# Shaping a minibinder for a Waddlia tetraphosphatase

The starting design is an 86-residue helical minibinder modelled against the asymmetrical bis(5'-nucleosyl)-tetraphosphatase of Waddlia chondrophila.

Target sequence: MSLEVSYGIIPFRRLKRSIEILLIQHHAGHWSFPKGGAEPSEHPIDAAQRELREETGLEIKRLIIPEDTLCEHYFFNRGNDKVQKRVEYFIAEVEGELDIQIEEIRDSIWLSPEKIEDQATFPESKRICRRVIDLLMQL

Starting design: MRLSPEEVAEEYRRLLEELEEIAERKEKTPEAAERRKRLYARMNELAEQDPEAVREVLEEAAAEAEGPAREMAEDMLQGMAGILFP

This is the structural model for those sequences.
């Protein structure tokens, strides 16, 4: 059994009277958040920041580490090998000019909190959206 | 009406193949976006009806595919994990 871990950033920005959260459309057409695997000896936050930068061109302005981990954990079979997967998300206020890496990311959209759950494609992404809304409403 | 496990797997494979075709075309038209939304909505419904049948289809796709198609299957396993691996 092998463990594969991915890290991601749920990016948001503050406007005068509102918050917007960025979703990205992966090349396959589904909507969720930027993520990717850690390089050898890379810390989780550094991996998440690198993936955000590579996929969107955005930088972290302020990191929010949730006390309850925003995490997905599951198993599947890759041929005869059992794979354990874990995806951990951080929330971050971001800054910079959006510059989507078109080889991996088909599109992106900034949405108000009440719209992100419907936009997210998969049930697990919608669950993450619900938790994000709860956390951001506390700020 | 409830589909058998074999019928769920057959429909899910067909939808997955259609999704791959749409992704390869790289179209950004409203028609393509709407079609993708309908495909994913139906795929989610099938996964809720028969999680094991859908898991087997996706695991088979992940095992047999390379590159972008493998990545797609694994992303779908992730996105459906709460349903497929309760």
């Amino acid at each position: 059994m092998s463990l594969e871990v991915s890290y991601g950033i749920i990016p948001f920005r503050r406007l005068k009277r509102s918050i917007e959260i960025l979703l990205i459309q992966h090349h396959a057409g589904h909507w969720s958040f930027p993520k990717g695997g850690a390089e050898p000896s890379e810390h989780p936050i550094d991996a998440a920041q690198r993936e955000l930068r590579e996929e969107t061109g955005l930088e972290i302005k302020r990191l929010i580490i949730p006390e309850d981990t925003l995490c997905e954990h599951y198993f599947f079979n890759r041929g005869n090998d059992k794979v354990q997967k874990r995806v951990e998300y951080f929330i971050a206020e971001v800054e910079g000019e959006l510059d989507i890496q078109i080889e991996e990311i088909r599109d992106s959209i900034w949405l108000s909190p009440e719209k992100i759950e419907d936009q997210a494609t998969f049930p697990e992404s919608k669950r993450i959206c619900r938790r994000v809304i709860d956390l951001l409403m506390q700020l | 009406m409830r589909l058998s496990p074999e019928e769920v797997a057959e429909e899910y494979r067909r939808l997955l193949e259609e999704l791959e075709e749409i992704a390869e075309r790289k179209e950004k038209t409203p028609e393509a976006a709407e079609r993708r939304k309908r495909l994913y909505a139906r795929m989610n419904e099938l996964a809720e009806q028969d999680p094991e049948a859908v898991r087997e289809v996706l695991e088979e796709a992940a095992a047999e595919a390379e590159g972008p198609a493998r990545e797609m299957a694994e992303d779908m396993l992730q996105g459906m994990a709460g349903i497929l691996f309760p």

The binder's fourth helix supplies most of the interface, lying across the target's aromatic Tyr74, Phe76 and Phe122. Its second helix meets the target loops around His30 and Thr121, and the end of its first approaches target Arg106.

Every structure and every effect on binding here is computed rather than measured. Each design is built from, and compared with, the best so far, called the baseline.

## Q78H

Problem: Binder Gln78, in helix 4, hydrogen-bonds to target Lys35 and Glu72 and rests against Tyr74 and Val87. What is the predicted effect of Q78H on binding?

Solution: Strongly negative. The binder has no reliable placement. A rigid histidine ring probably cannot reproduce the reach and hydrogen bonds of glutamine's amide.

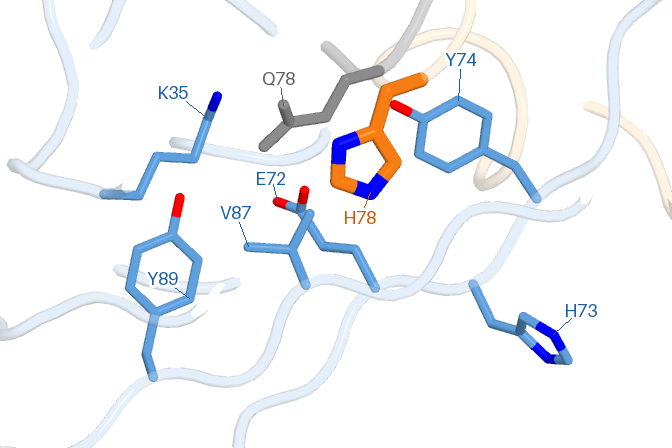
Q78H overlaid on the baseline pose, with the old side chain gray, the new one orange, and target Lys35, Glu72, His73, Tyr74, Val87 and Tyr89 blue. In every panel, a dashed line is a polar contact in that particular model; the text counts only contacts that most of the models share.

## M76V

Problem: Binder Met76, in helix 4, leans on target Phe122. In your view, does M76V make the modelled binder stick better?

Solution: No, predicted binding is far worse, and no convincing complex forms. Valine may be too short to reach the ring, and its branching suits helices poorly.

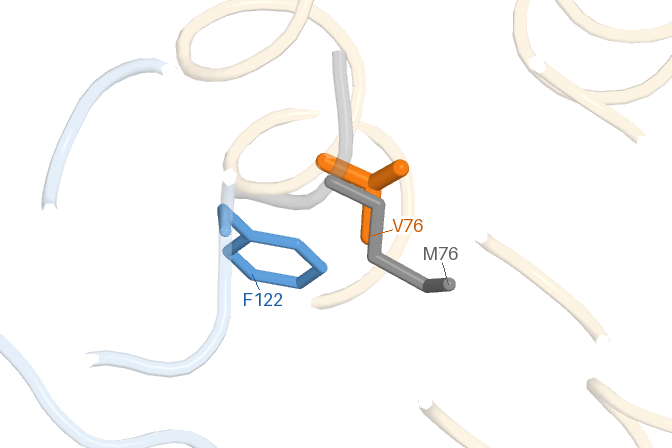
M76V overlaid on the baseline pose beside target Phe122.

## M76G

Problem: M76G replaces the same methionine beside target Phe122. Is this design expected to outperform the baseline at binding?

Solution: No, it underperforms badly in prediction, with an uncertain pose. Glycine offers the ring no side chain and may loosen the helix too.

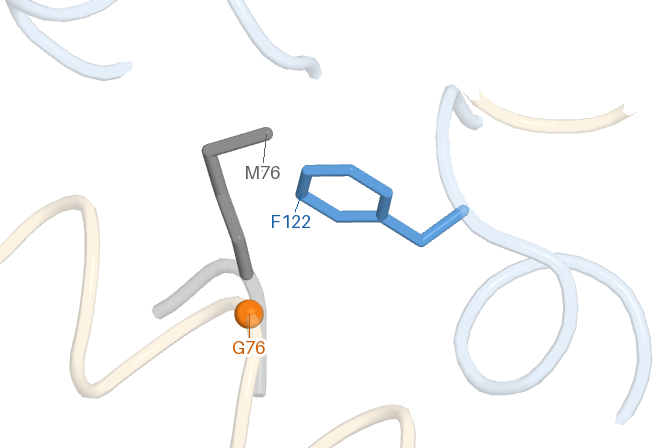
M76G overlaid on the baseline pose beside target Phe122.

## L19M

Problem: Binder Leu19, in helix 1, only grazes target Ala28. What is the predicted effect of L19M?

Solution: Neutral. Methionine grazes the same residue, so this hydrophobic swap seems too peripheral to matter. The baseline keeps leucine.

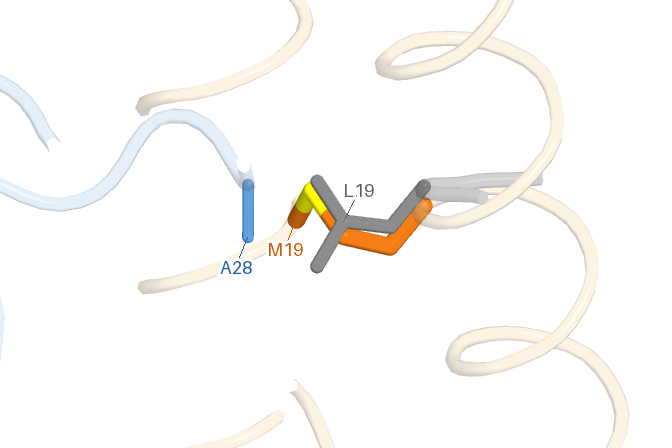
L19M beside target Ala28.

## L77H

Problem: Binder Leu77, in helix 4, lies against target Phe76. Would you expect L77H to tighten binding?

Solution: No, predicted binding is much weaker, and the binder's position is unresolved. A stiff, polar ring is probably a poor substitute for an adaptable hydrophobic chain against phenylalanine.

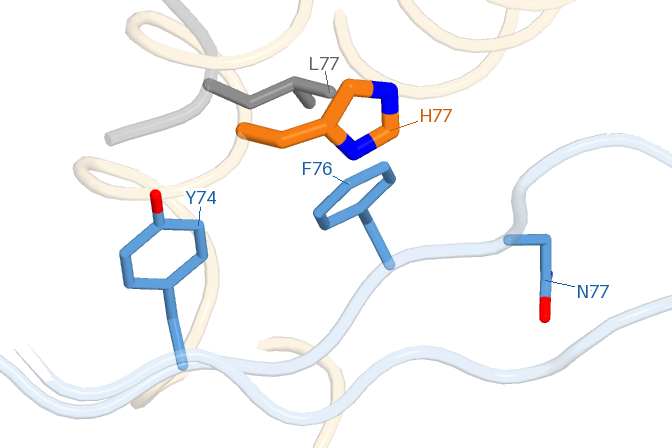
L77H overlaid on the baseline pose with target Tyr74, Phe76 and Asn77.

## E27Y and M72Q

Problem: Binder Glu27, in a loop, brushes target Arg106, while binder Met72, in helix 4, contacts target Ala28. Does E27Y with M72Q outperform the baseline?

Solution: No, they are predicted to perform alike, and neither change is kept. Binder Tyr27 finds no steady partner, and Gln72 still meets target Ala28. New contacts elsewhere, including a salt bridge from binder Lys28 to target Asp107, bring no net benefit.

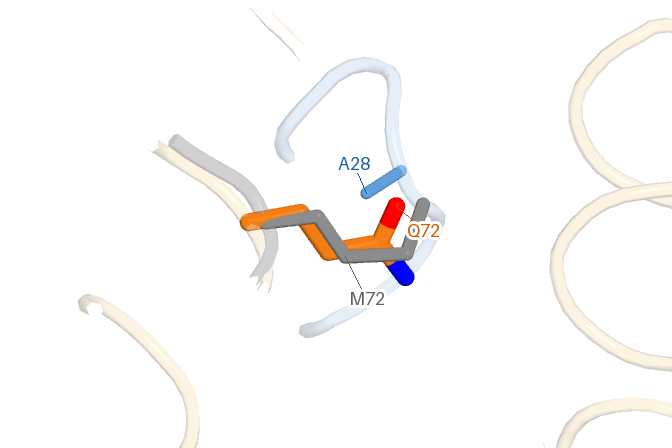
M72Q beside target Ala28.

## N44Q and F85Q

Problem: Binder Asn44, in helix 2, hydrogen-bonds to the backbone of target Thr121 and touches Pro123. In the binder's tail, Phe85 nestles against target Tyr74, Phe75 and Phe76. What is the computed effect of N44Q with F85Q?

Solution: Strongly negative, with no dependable pose. Lost aromatic packing is a plausible cause, as is an amide too long for the backbone bond, but the pair cannot be separated.

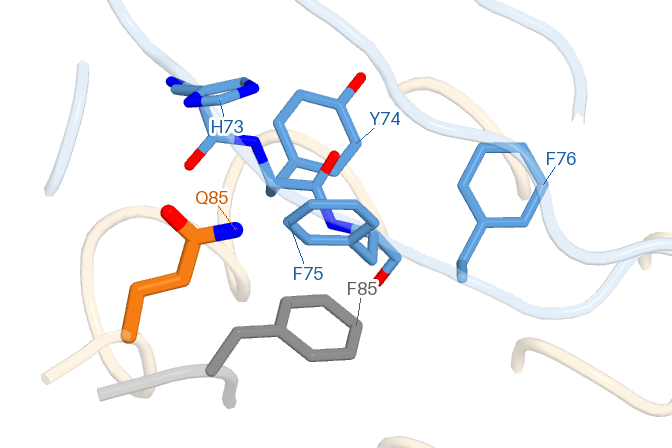
F85Q overlaid on the baseline pose with target His73, Tyr74, Phe75 and Phe76.

## D75W and F85K

Problem: Binder Asp75, in helix 4, hydrogen-bonds to target His30 and forms a salt bridge with Lys35. Binder Phe85 covers the target's aromatic strand. Do you think D75W with F85K improves binding?

Solution: No, predicted binding falls sharply, and no clear arrangement emerges. Tryptophan cannot keep the salt bridge, and lysine puts charge where a ring sat. Either or both could be responsible.

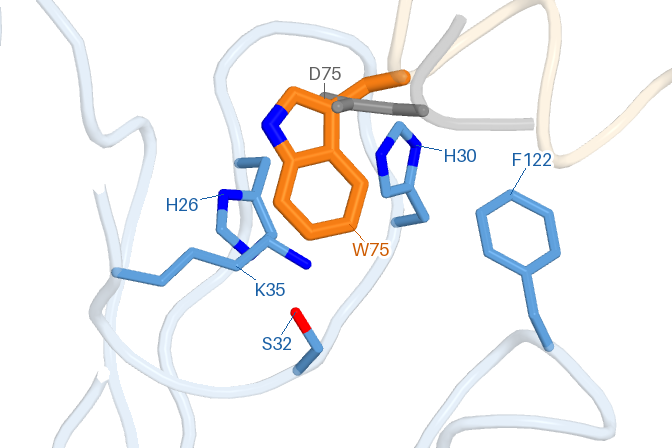
D75W with target His26, His30, Ser32, Lys35 and Phe122.

## A33E

Problem: Binder Ala33, in helix 2, has no lasting contact with the target. Does the A33E design outperform the baseline?

Solution: Yes, it is predicted to bind better and becomes the baseline. Glu33 hydrogen-bonds to target Gln25, and binder Arg36 now touches target Gly29. The longer polar side chain apparently spans a gap that alanine leaves open.

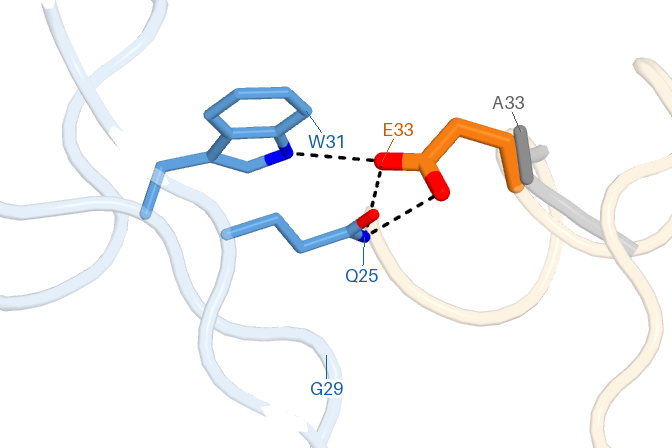
A33E with target Gln25, Gly29 and Trp31.

## E74M and L77W

Problem: Binder Glu74, in helix 4, forms a salt bridge with target Arg78 but also lies near the negative Glu4. Like binder Leu77, it touches target Phe76. What is the predicted effect of E74M with L77W?

Solution: Strongly negative. The binder cannot be placed with confidence. Losing the salt bridge may outweigh any relief from repulsion, or tryptophan may be too bulky. Neither change is tested alone.

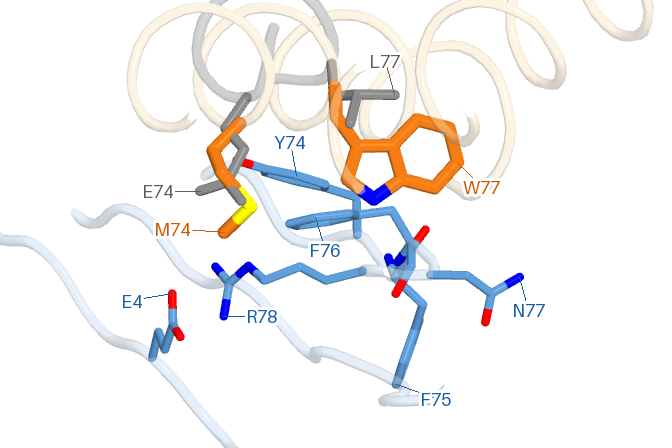
E74M and L77W overlaid on the baseline pose with target Glu4, Tyr74, Phe75, Phe76, Asn77 and Arg78.

## K28R and L77M

Problem: Binder Lys28, in a loop, rests on target Arg106 and hydrogen-bonds to its backbone, while binder Leu77 meets target Phe76. Would you say K28R with L77M makes the binder stick better?

Solution: Yes, predicted binding improves, and both changes join the baseline. Arg28 keeps the backbone bond and adds a salt bridge to target Asp107, despite the positive Arg106 nearby. Met77 stays against target Phe76, while binder Met80 loses touch with target Phe122 and Pro123. The salt bridge or methionine's flexibility may help, but the credit belongs to the pair.

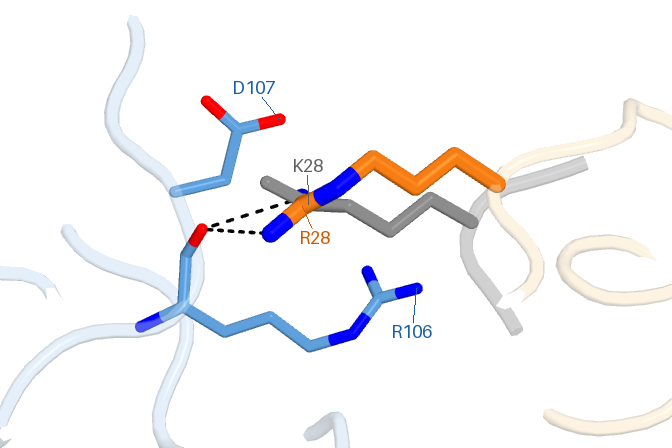
K28R with target Arg106 and Asp107.

## R36I

Problem: Binder Arg36, in helix 2, sits near another positive charge, target Arg106. Does the R36I design outperform the baseline?

Solution: Yes, it outperforms in prediction and is carried forward. Ile36 settles against target Gly29, binder Ala23 meets target His27, and binder Met80 regains its contacts, though binder Ile83 leaves target Pro123. Trading repulsion for compact nonpolar packing likely explains the gain.

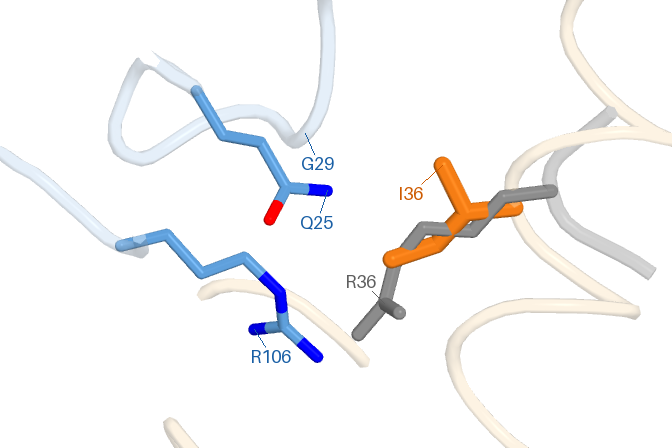
R36I with target Gln25, Gly29 and Arg106.

## Y40D

Problem: Binder Tyr40, in helix 2, fits among target Ala28, Gly29, His30, Thr121 and Phe122, hydrogen-bonding to His30 and the Ala28 backbone. What is the modelled effect of Y40D?

Solution: Strongly negative. Asp40 touches only target Thr121, and binder Asp75 loses its hydrogen bond to target His30. Aspartate seems too short to link the two target loops.

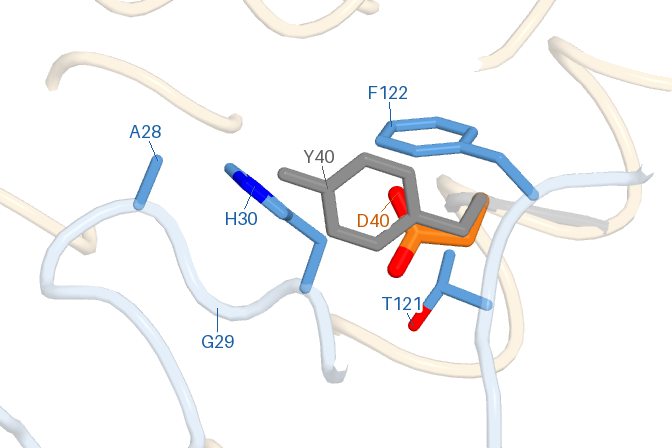
Y40D with target Ala28, Gly29, His30, Thr121 and Phe122.

## G79F

Problem: Binder Gly79, in helix 4, shares a backbone-to-backbone hydrogen bond with target Glu124. In your judgment, does G79F strengthen binding?

Solution: No, predicted binding is far worse. Phe79 keeps that bond and adds contacts with target His30, Ser32 and Phe122, while binder Met80 loses target Pro123. The contacts alone do not explain so large a drop, though the ring may crowd a close approach.

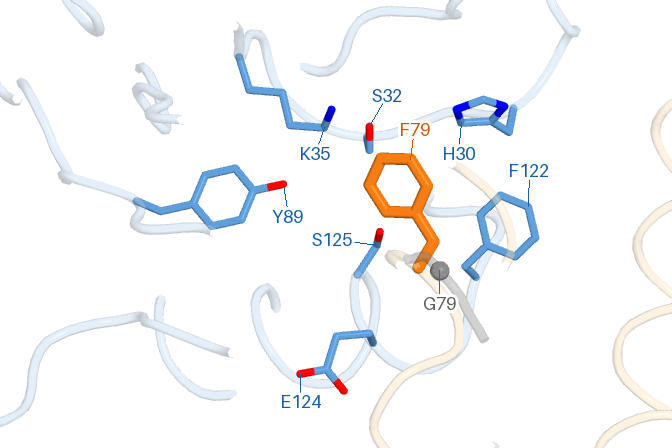
G79F with target His30, Ser32, Lys35, Tyr89, Phe122, Glu124 and Ser125.

## Y40T

Problem: Y40T replaces the binder tyrosine that spans the target's His30 and Thr121 loops. Does this design outperform the baseline?

Solution: No, it is predicted to underperform. Thr40 reaches only target Thr121, and a new contact between binder Asn44 and target Phe122 does not compensate. As with aspartate, losing tyrosine's reach is the likely cost, perhaps milder here because threonine is uncharged.

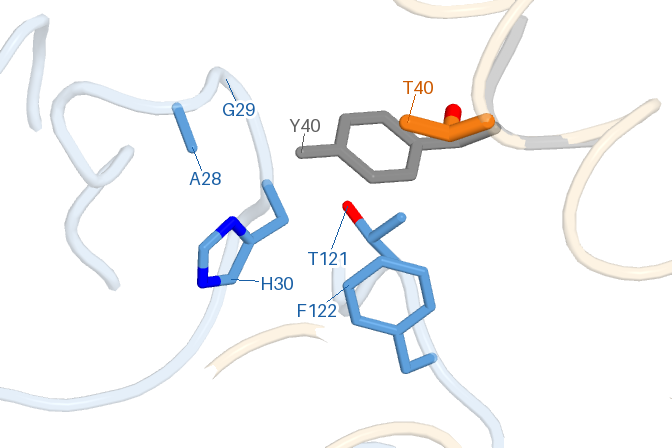
Y40T with target Ala28, Gly29, His30, Thr121 and Phe122.

## M72A

Problem: Binder Met72 rests against target Ala28. What is the predicted effect of M72A?

Solution: Neutral, so the baseline stands. Ala72 only skims target Ala28. Together with the earlier glutamine design, this suggests that the contact contributes little.

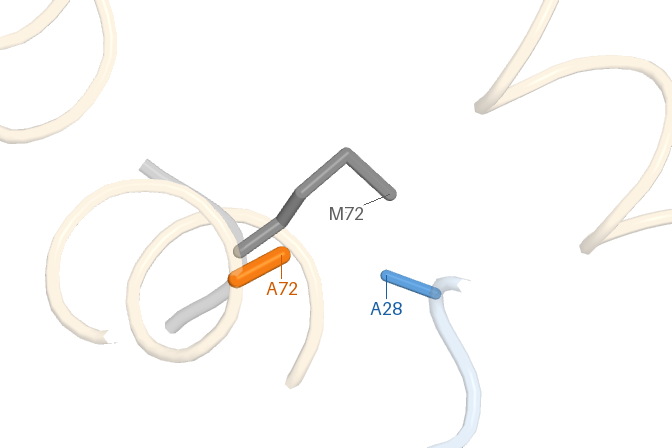
M72A beside target Ala28.

## What this target wants

The best design carries K28R, A33E, R36I and L77M. It is predicted to bind far better than the start, with a confidently modelled interface.

Final design: MRLSPEEVAEEYRRLLEELEEIAERKERTPEAEERIKRLYARMNELAEQDPEAVREVLEEAAAEAEGPAREMAEDMMQGMAGILFP

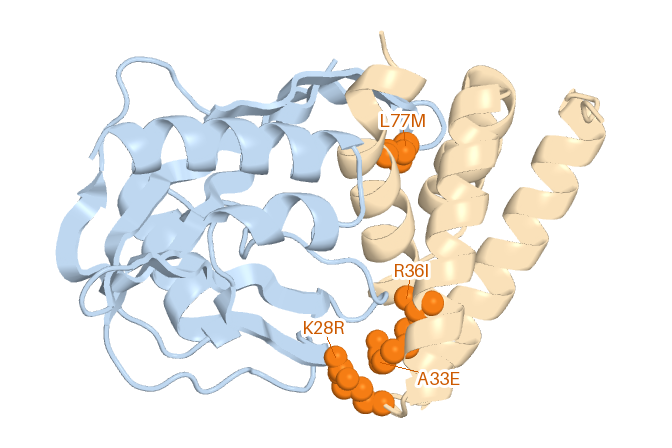
The whole final complex, with the target pale blue, the binder pale orange, and side chains that differ from the start as orange spheres.

The predictions favor preserving the binder's central contacts: Tyr40 to span the target's His30 and Thr121 loops, a long hydrophobic Met76 against target Phe122, and Gln78 to hydrogen-bond with target Glu72. They also favor a tiny Gly79 beside target Glu124, and leucine or methionine at binder position 77 against target Phe76. The binder's acidic Glu74 and Asp75 and aromatic Phe85 look worth keeping, though that evidence comes only from paired changes.

The predicted gains lie mainly around target Gln25, Gly29, Arg106 and Asp107. There the binder benefits from nonpolar Ile36 and from Glu33, which in the final model bonds to both target Gln25 and Arg106. Binder Arg28 may also help by pairing with target Asp107. Binder positions 19 and 72 appear tolerant of the changes tried.

The predictions disfavor shortening binder Tyr40 or Met76, placing rings at binder positions 77 to 79, and leaving a positive charge at position 36 near the target's Arg106.